The target is the DUF192 domain-containing protein from a Gammaproteobacteria bacterium.

Target sequence: MKRFTKFGLVVVLLAISAGYAQIDSPLYRLPLETMLVQTPEGAEIAFEIVVVNTNADRAQGLMYVRFLPLDHGMLFQFPRKRVLSMWMKNTHISLDMWFVSNDGEIVHVVEHTTPESLESISSQEPAAVVVEVNAGLSSLLGVTPGTVIEHRSFDNQNSKP

Starting minibinder: MSEEDEKKFKKIKEEAEGMSLEELKAFLKELFKARASSKNPLLIHRVMNFAFKLFLEKERAAQ

Folding the sequences together gives this model.
């Protein structure tokens, strides 16, 4: 009996059926970009992320997504650095949220957000970017305040068009 | 997935089920590093998702 057709397949099919397939979200038709995460312990981890930067796309976010590959995420760009508020409305999976300053430094980490919650989640510190990834990755990978993210969002924020 | 990959996955699942929380963390970190150069990306991704589920369960139980 194949494990795919019983336990292994149920777990893997729900989580991995889109492993090398697209995430079931219209926002994941946008280009995937590589983001490098440099932890204080010296680890370098690559993530594939989609950048969202309009009010509508930010509001949509990861709503209705039932599966997010472990090495994927969404990068939310905001027009200016400020204390940000996020929520989990219509968001079916638990997330970790990384609040990032203009220079790519993570200033606050929120772990294991509650699916569907309408409670406000604060950046606690001024931030210009939020990165959302699967819940538990911060603990697993050692992502803490002071972690540096490398991505064009931080270099290109100062460039002229 | 090949029948050989299915057997590998079953064996890996059994081994992961016996791991402690710290062993699972080390295993998952290794999988994250190896993923980018894997010749069998479907298998490694399935292993990562299964092991990550166990990690979350053990982490929650430890609280």
């Amino acid at each position: 009996m194949k494990r795919f057709t019983k336990f292994g397949l149920v777990v893997v099919l729900l989580a991995i059926s889109a492993g090398y397939a697209q995430i079931d979200s219209p926002l994941y038709r946008l280009p995937l970009e590589t983001m490098l995460v440099q932890t204080p312990e010296g680890a370098e981890i690559a993530f594939e992320i989609v950048v969202v930067n309009t009010n509508a796309d930010r509001a949509q976010g990861l709503m209705y997504v039932r599966f997010l590959p472990l090495d994927h995420g969404m990068l939310f760009q905001f027009p200016r650095k400020r204390v940000l508020s996020m929520w989990m409305k219509n968001t079916h999976i638990s997330l970790d949220m990384w609040f990032v300053s203009n220079d790519g430094e993570i200033v606050h980490v929120v772990e294991h957000t509650t699916p569907e919650s309408l409670e406000s989640i604060s950046s606690q510190e001024p931030a210009a970017v939020v990165v959302e990834v699967n819940a538990g990755l911060s603990s697993l990978l050692g992502v803490t305040p002071g972690t540096v993210i490398e991505h064009r969002s931080f270099d290109n924020q100062n460039s002229k068009p | 997935m090949s029948e050989e990959d299915e057997k590998k996955f079953k064996k890996i699942k059994e081994e992961a089920e016996g791991m402690s929380l710290e062993e699972l963390k080390a295993f998952l970190k290794e999988l994250f590093k190896a993923r980018a150069s894997s010749k069998n990306p479907l298998l490694i991704h399935r292993v990562m998702n299964f092991a990550f589920k166990l990690f979350l369960e053990k982490e929650r139980a430890a609280q």

Every structure and binding effect described here is a computer prediction, not a measurement.

With the starting minibinder as the template, Lys25Phe+Leu42Ala+Arg46Ile scores far below it. Of the replaced residues, only Lys25 in helix 2 has a steady contact, lying against target Leu140. The mutant cannot be placed reliably on the target, so no new contacts are available to explain the drop.

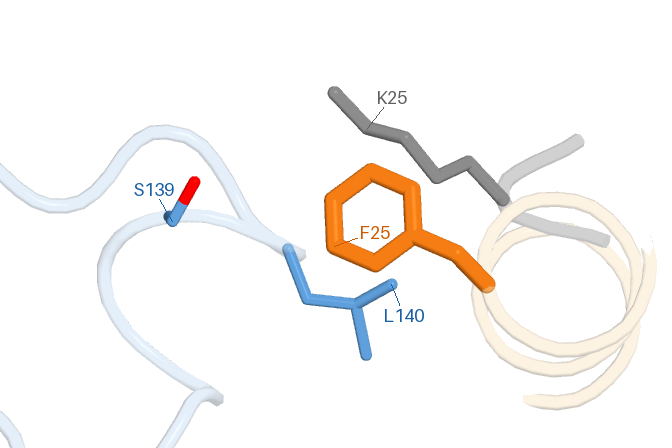
Lys25Phe near target Ser139 and Leu140, with the old side chain gray, the new one orange and target residues blue. Dashes in these pictures mark polar contacts in a single prediction; only those that persist from model to model count as bonds in the text.

Predicted affinity falls steeply with Leu42Phe+His45Asn+Glu59Trp. In helix 3, Glu59 hydrogen-bonds to target Ser139, whereas tryptophan leans on target His112. Binder Phe32 also loses target Leu141. Positions 42 and 45 make no lasting contact before or after, so the exchange at 59 is the likeliest cause.

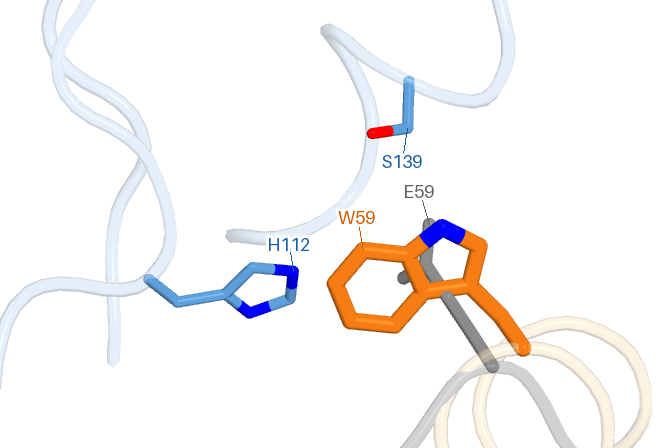
Glu59Trp with target His112 and Ser139.

Arg46Ala+Phe52His+Phe55Trp is inferior to the template by the score. Phe52 in helix 3 nestles among target Leu70, Gly136, Leu137 and Leu140. Histidine keeps Leu70 but otherwise turns to target Asn134 and hydrogen-bonds to the Ala135 backbone, probably a poor trade for nonpolar burial. Trp55 adds target Gly136 to its Leu140 contact, while the binder moves and its Glu59 hydrogen bond breaks.

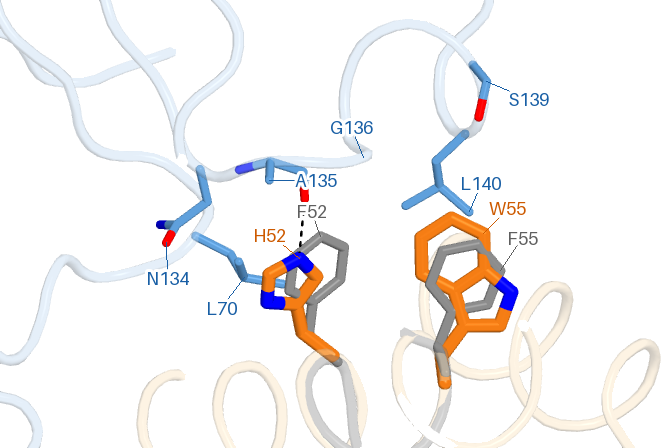
Phe52His+Phe55Trp, with the old binder overlaid on the new pose, near target Leu70, Ala135 and Leu140.

Glu14Lys+Met48Gln+Phe50Gln scores below the template. Met48 in helix 3 rests on target Leu70, which the more polar glutamine only grazes; positions 14 and 50 lie off the interface. Binder Lys29 gains a salt bridge to target Glu41, apparently too little compensation, and binder Phe32 loses target Leu141.

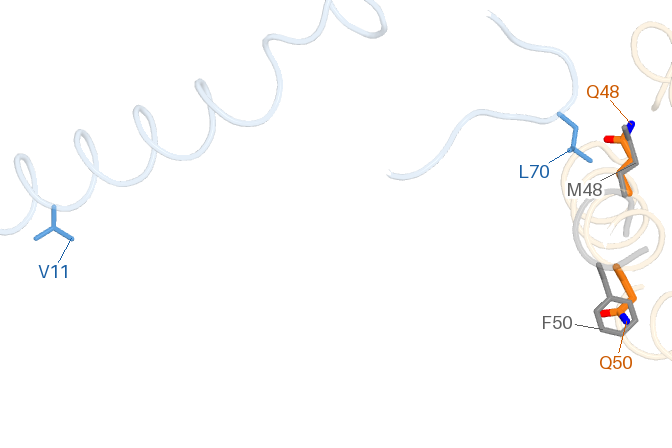
Met48Gln+Phe50Gln with target Val11 and Leu70.

For Lys10Met+Glu14Arg+Phe52Val, predicted affinity falls sharply, and no dependable binding mode emerges. The two helix 1 positions have no steady target contact in the template. Valine is plausibly too short to replace the Phe52 ring among the target's leucines, although that mutation is not tested alone.

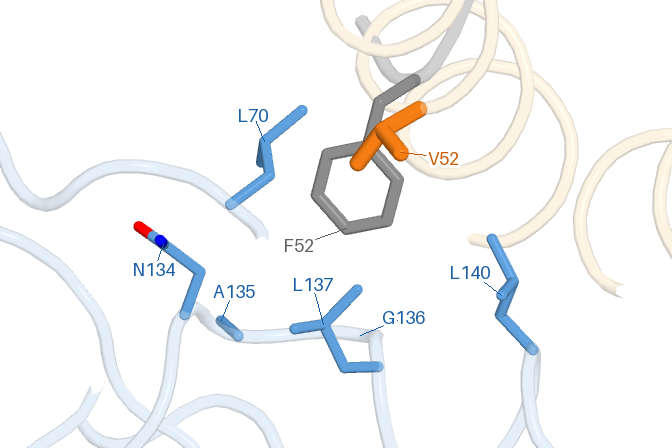
Phe52Val with target Leu70, Gly136, Leu137 and Leu140.

Lys10Ala+Phe32Leu scores above the template and replaces it. Phe32 in helix 2 spans target Ile45, Leu70, Asp71, Leu137, Leu140 and Leu141; leucine retains only Ile45. The binder settles differently, with its Lys29 forming a salt bridge to target Glu41 and lying along Leu140, and its Lys33 meeting target Ile45. A smaller side chain may let neighboring residues engage, though Ala10, away from the interface, could also contribute.

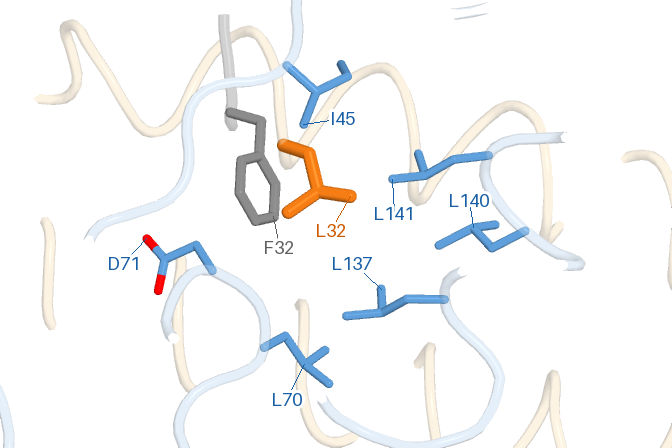
Phe32Leu with target Ile45, Leu70, Asp71 and Leu140.

Lys29Arg+Leu32Val is far inferior to this new template by the score. Arginine hydrogen-bonds to the backbone of target Leu140 but gives up the Glu41 salt bridge and the packing against Leu140 and Leu141. Val32 still meets target Ile45, yet the binder repositions, separating its Lys33 from Ile45 and its Pro41 from target Tyr20.

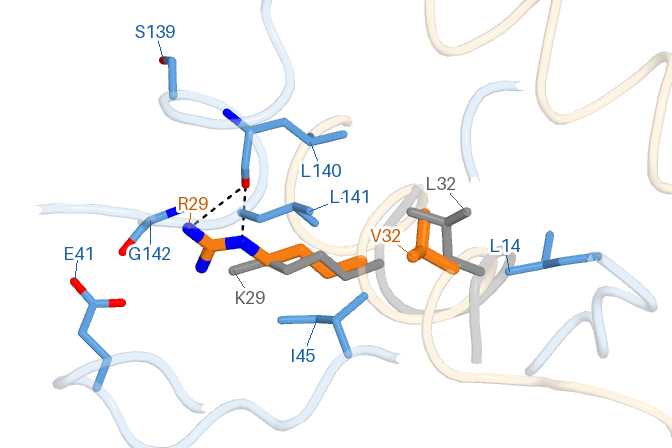
Lys29Arg+Leu32Val, with the old binder overlaid on the new pose, near target Glu41, Ile45 and Leu140.

With Arg35Ile+Phe55Val, predicted affinity falls a long way. Arg35 in helix 2 forms a salt bridge with target Asp71 and a hydrogen bond to the Ala46 backbone; isoleucine merely rests against Asp71. The binder shifts, and Val55 lacks the contacts that Phe55 makes with target Ser139 and Leu140. Either loss could matter.

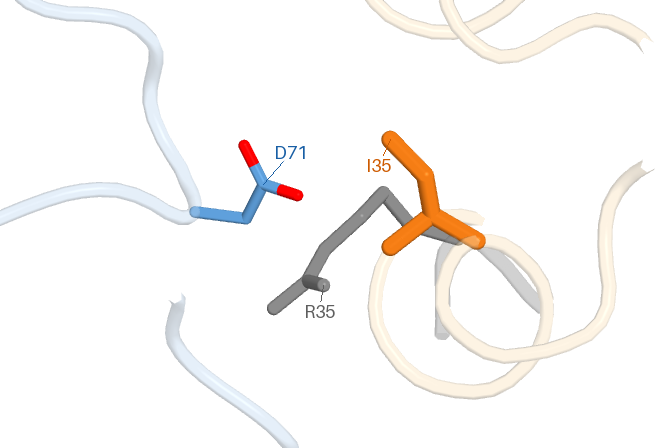
Arg35Ile beside target Asp71, with the old binder overlaid on the new pose.

With Glu15Lys+Lys29Ile+Arg35Ala, predicted affinity rises, and this mutant becomes the template. The salt bridges to target Glu41 and Asp71 disappear: Ile29 just brushes target Ile45, Leu140 and Leu141, and Ala35 hardly reaches Asp71. Lys15 stays off the interface. As the binder resettles, its Leu32 gains target Leu70 and Asp71, which may explain the benefit. Those salt bridges are dispensable here, pointing suspicion toward Val55 in the previous mutant.

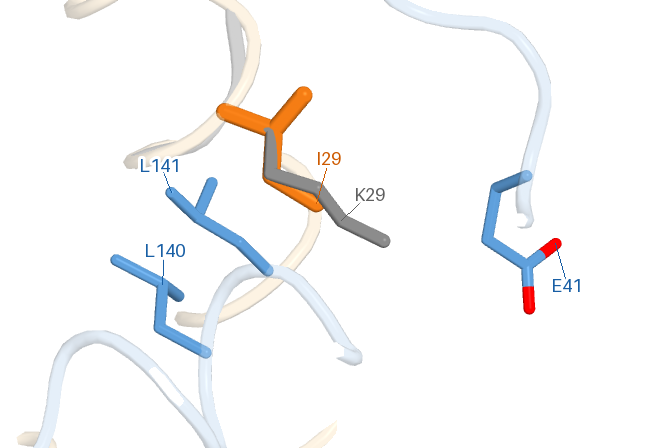
Lys29Ile with target Glu41, Leu140 and Leu141.

Met48Gln+Asn49Thr scores below the updated template. Gln48 actually sits more snugly on target Leu70 than methionine does, and position 49 still skims target Phe67. The cost may be indirect, since nearby binder His45 loses both its hydrogen bond and its packing with target Asp71.

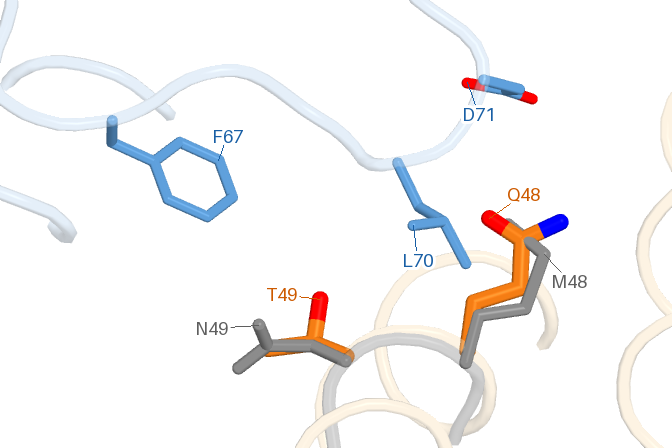
Met48Gln+Asn49Thr with target Phe67, Leu70 and Asp71.

By the score, Asn49His+Phe55Leu+Leu56Tyr is greatly inferior. His49 engages target Phe67 and binder Ile29 closes on target Leu140, but Leu55 scarcely reaches Leu140 and Tyr56 finds no steady partner. Binder Phe52 loses target Leu137, and Glu59 loses its bond to target Ser139. This again suggests that position 55 needs a large ring.

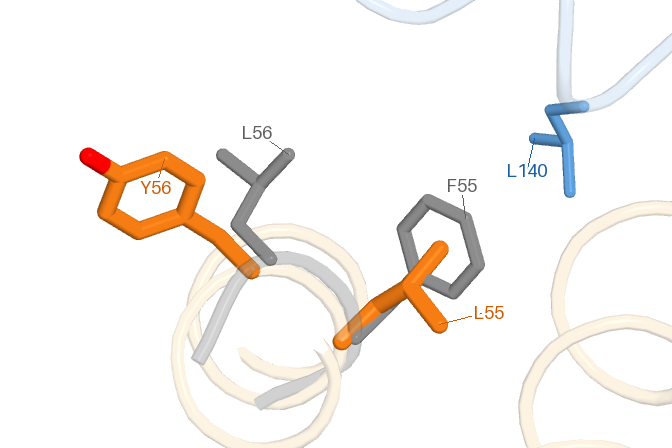
Phe55Leu+Leu56Tyr near target Leu140, with the old binder overlaid on the new pose.

Ala36Pro+Phe52His+Glu59Lys scores below the template. Pro36, in a loop, keeps a faint contact with target Ala46, and Lys59 preserves the hydrogen bond to target Ser139. His52 once more exchanges target Gly136, Leu137 and Leu140 for Asn134 and the Ala135 backbone, supporting the idea that this patch prefers a nonpolar ring.

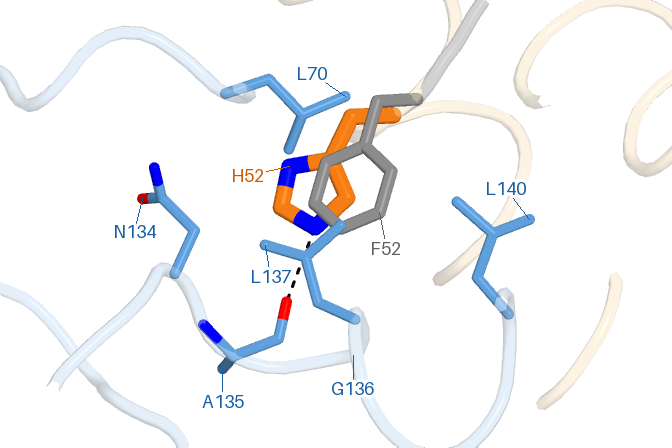
Phe52His with target Leu70, Asn134, Ala135 and Leu137.

Lys33Gln+Phe55Trp+Glu59Asp scores about level with the template, which is retained. Gln33 still lies against target Ile45, and Trp55 covers target Ser139 and Leu140, consistent with either large aromatic serving here. The shorter Asp59 loses the Ser139 hydrogen bond, perhaps offset by the broader ring or a new salt bridge from binder Lys25 to target Glu41.

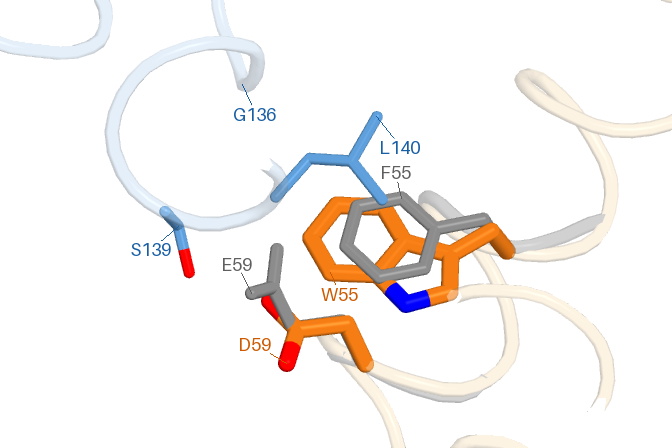
Phe55Trp+Glu59Asp, with the old binder overlaid on the new pose, near target Gly136, Ser139 and Leu140.

Predicted affinity falls heavily for Met48Trp+Leu56Val+Glu59Thr. Trp48 reaches target Leu70, Leu137 and Leu140, but the binder is displaced: its Lys25 leaves Leu140 and its His45 leaves target Asp71. Neither Val56 nor Thr59 holds a steady contact. The bulky tryptophan may win its contacts at the expense of the surrounding fit.

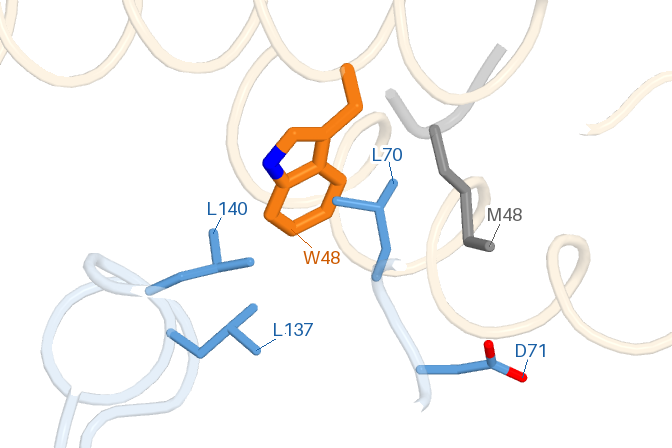
Met48Trp with target Leu70, Asp71, Leu137 and Leu140.

Ala36Gln+Leu56Phe+Glu59Asp scores far below the template. Gln36 adds hydrogen bonds to target Thr34 and Glu48, and Phe56 settles against target His112. However, Asp59 disengages, binder Leu32 loses target Leu70, and binder Phe52 loses target Leu137. Gains at the rim seem unable to repay looser central packing.

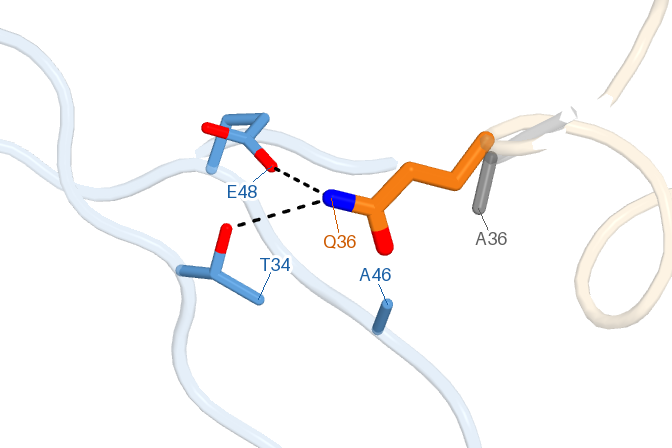
Ala36Gln with target Thr34, Ala46 and Glu48.

Leu28Met+Ile29Tyr is much inferior by the score. Met28 in helix 2 maintains the contact with target Leu140, while Tyr29 hydrogen-bonds to target Thr39 and presses against Ala43 and Leu141. Binder Leu32 picks up Leu141 but loses target Leu70 and Asp71, so the larger side chains may draw it from a more useful position.

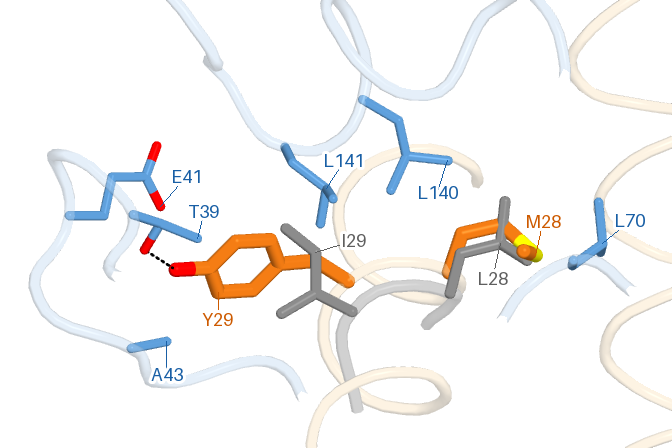
Leu28Met+Ile29Tyr with target Thr39, Ala43, Leu140 and Leu141.

The best design overall carries Lys10Ala+Glu15Lys+Lys29Ile+Phe32Leu+Arg35Ala. It scores far above the starting minibinder, and its interface is predicted with confidence.

Final sequence: MSEEDEKKFAKIKEKAEGMSLEELKAFLIELLKAAASSKNPLLIHRVMNFAFKLFLEKERAAQ

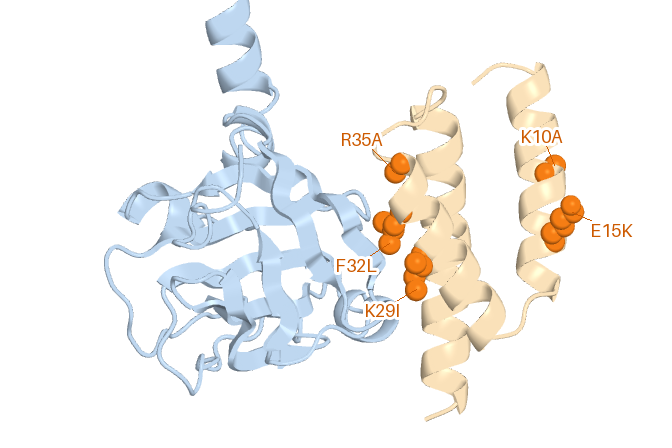
The final complex, with the target pale blue, the binder pale orange and side chains that differ from the start as orange spheres.

The predictions favor a binder that covers the target's hydrophobic patch around Leu70, Leu137 and Leu140 with well-fitted side chains. On helix 3, that means phenylalanine at 52 and a large aromatic at 55, flanked by hydrogen bonds from His45 to target Asp71 and from a long polar residue at 59 to target Ser139. On helix 2, Lys25 and Leu28 lie against target Leu140, a medium-sized Leu32 spans target Ile45, Leu70 and Asp71, and lysine or glutamine at 33 rests on Ile45. Salt bridges from binder positions 29 and 35 appear optional.

The predictions disfavor mutants with histidine or valine at 52, smaller aliphatic residues at 55, or glutamine or tryptophan at 48, as well as added rim contacts that loosen Leu32 or Phe52. Because the mutations come in combinations, each of these single-position preferences remains an inference.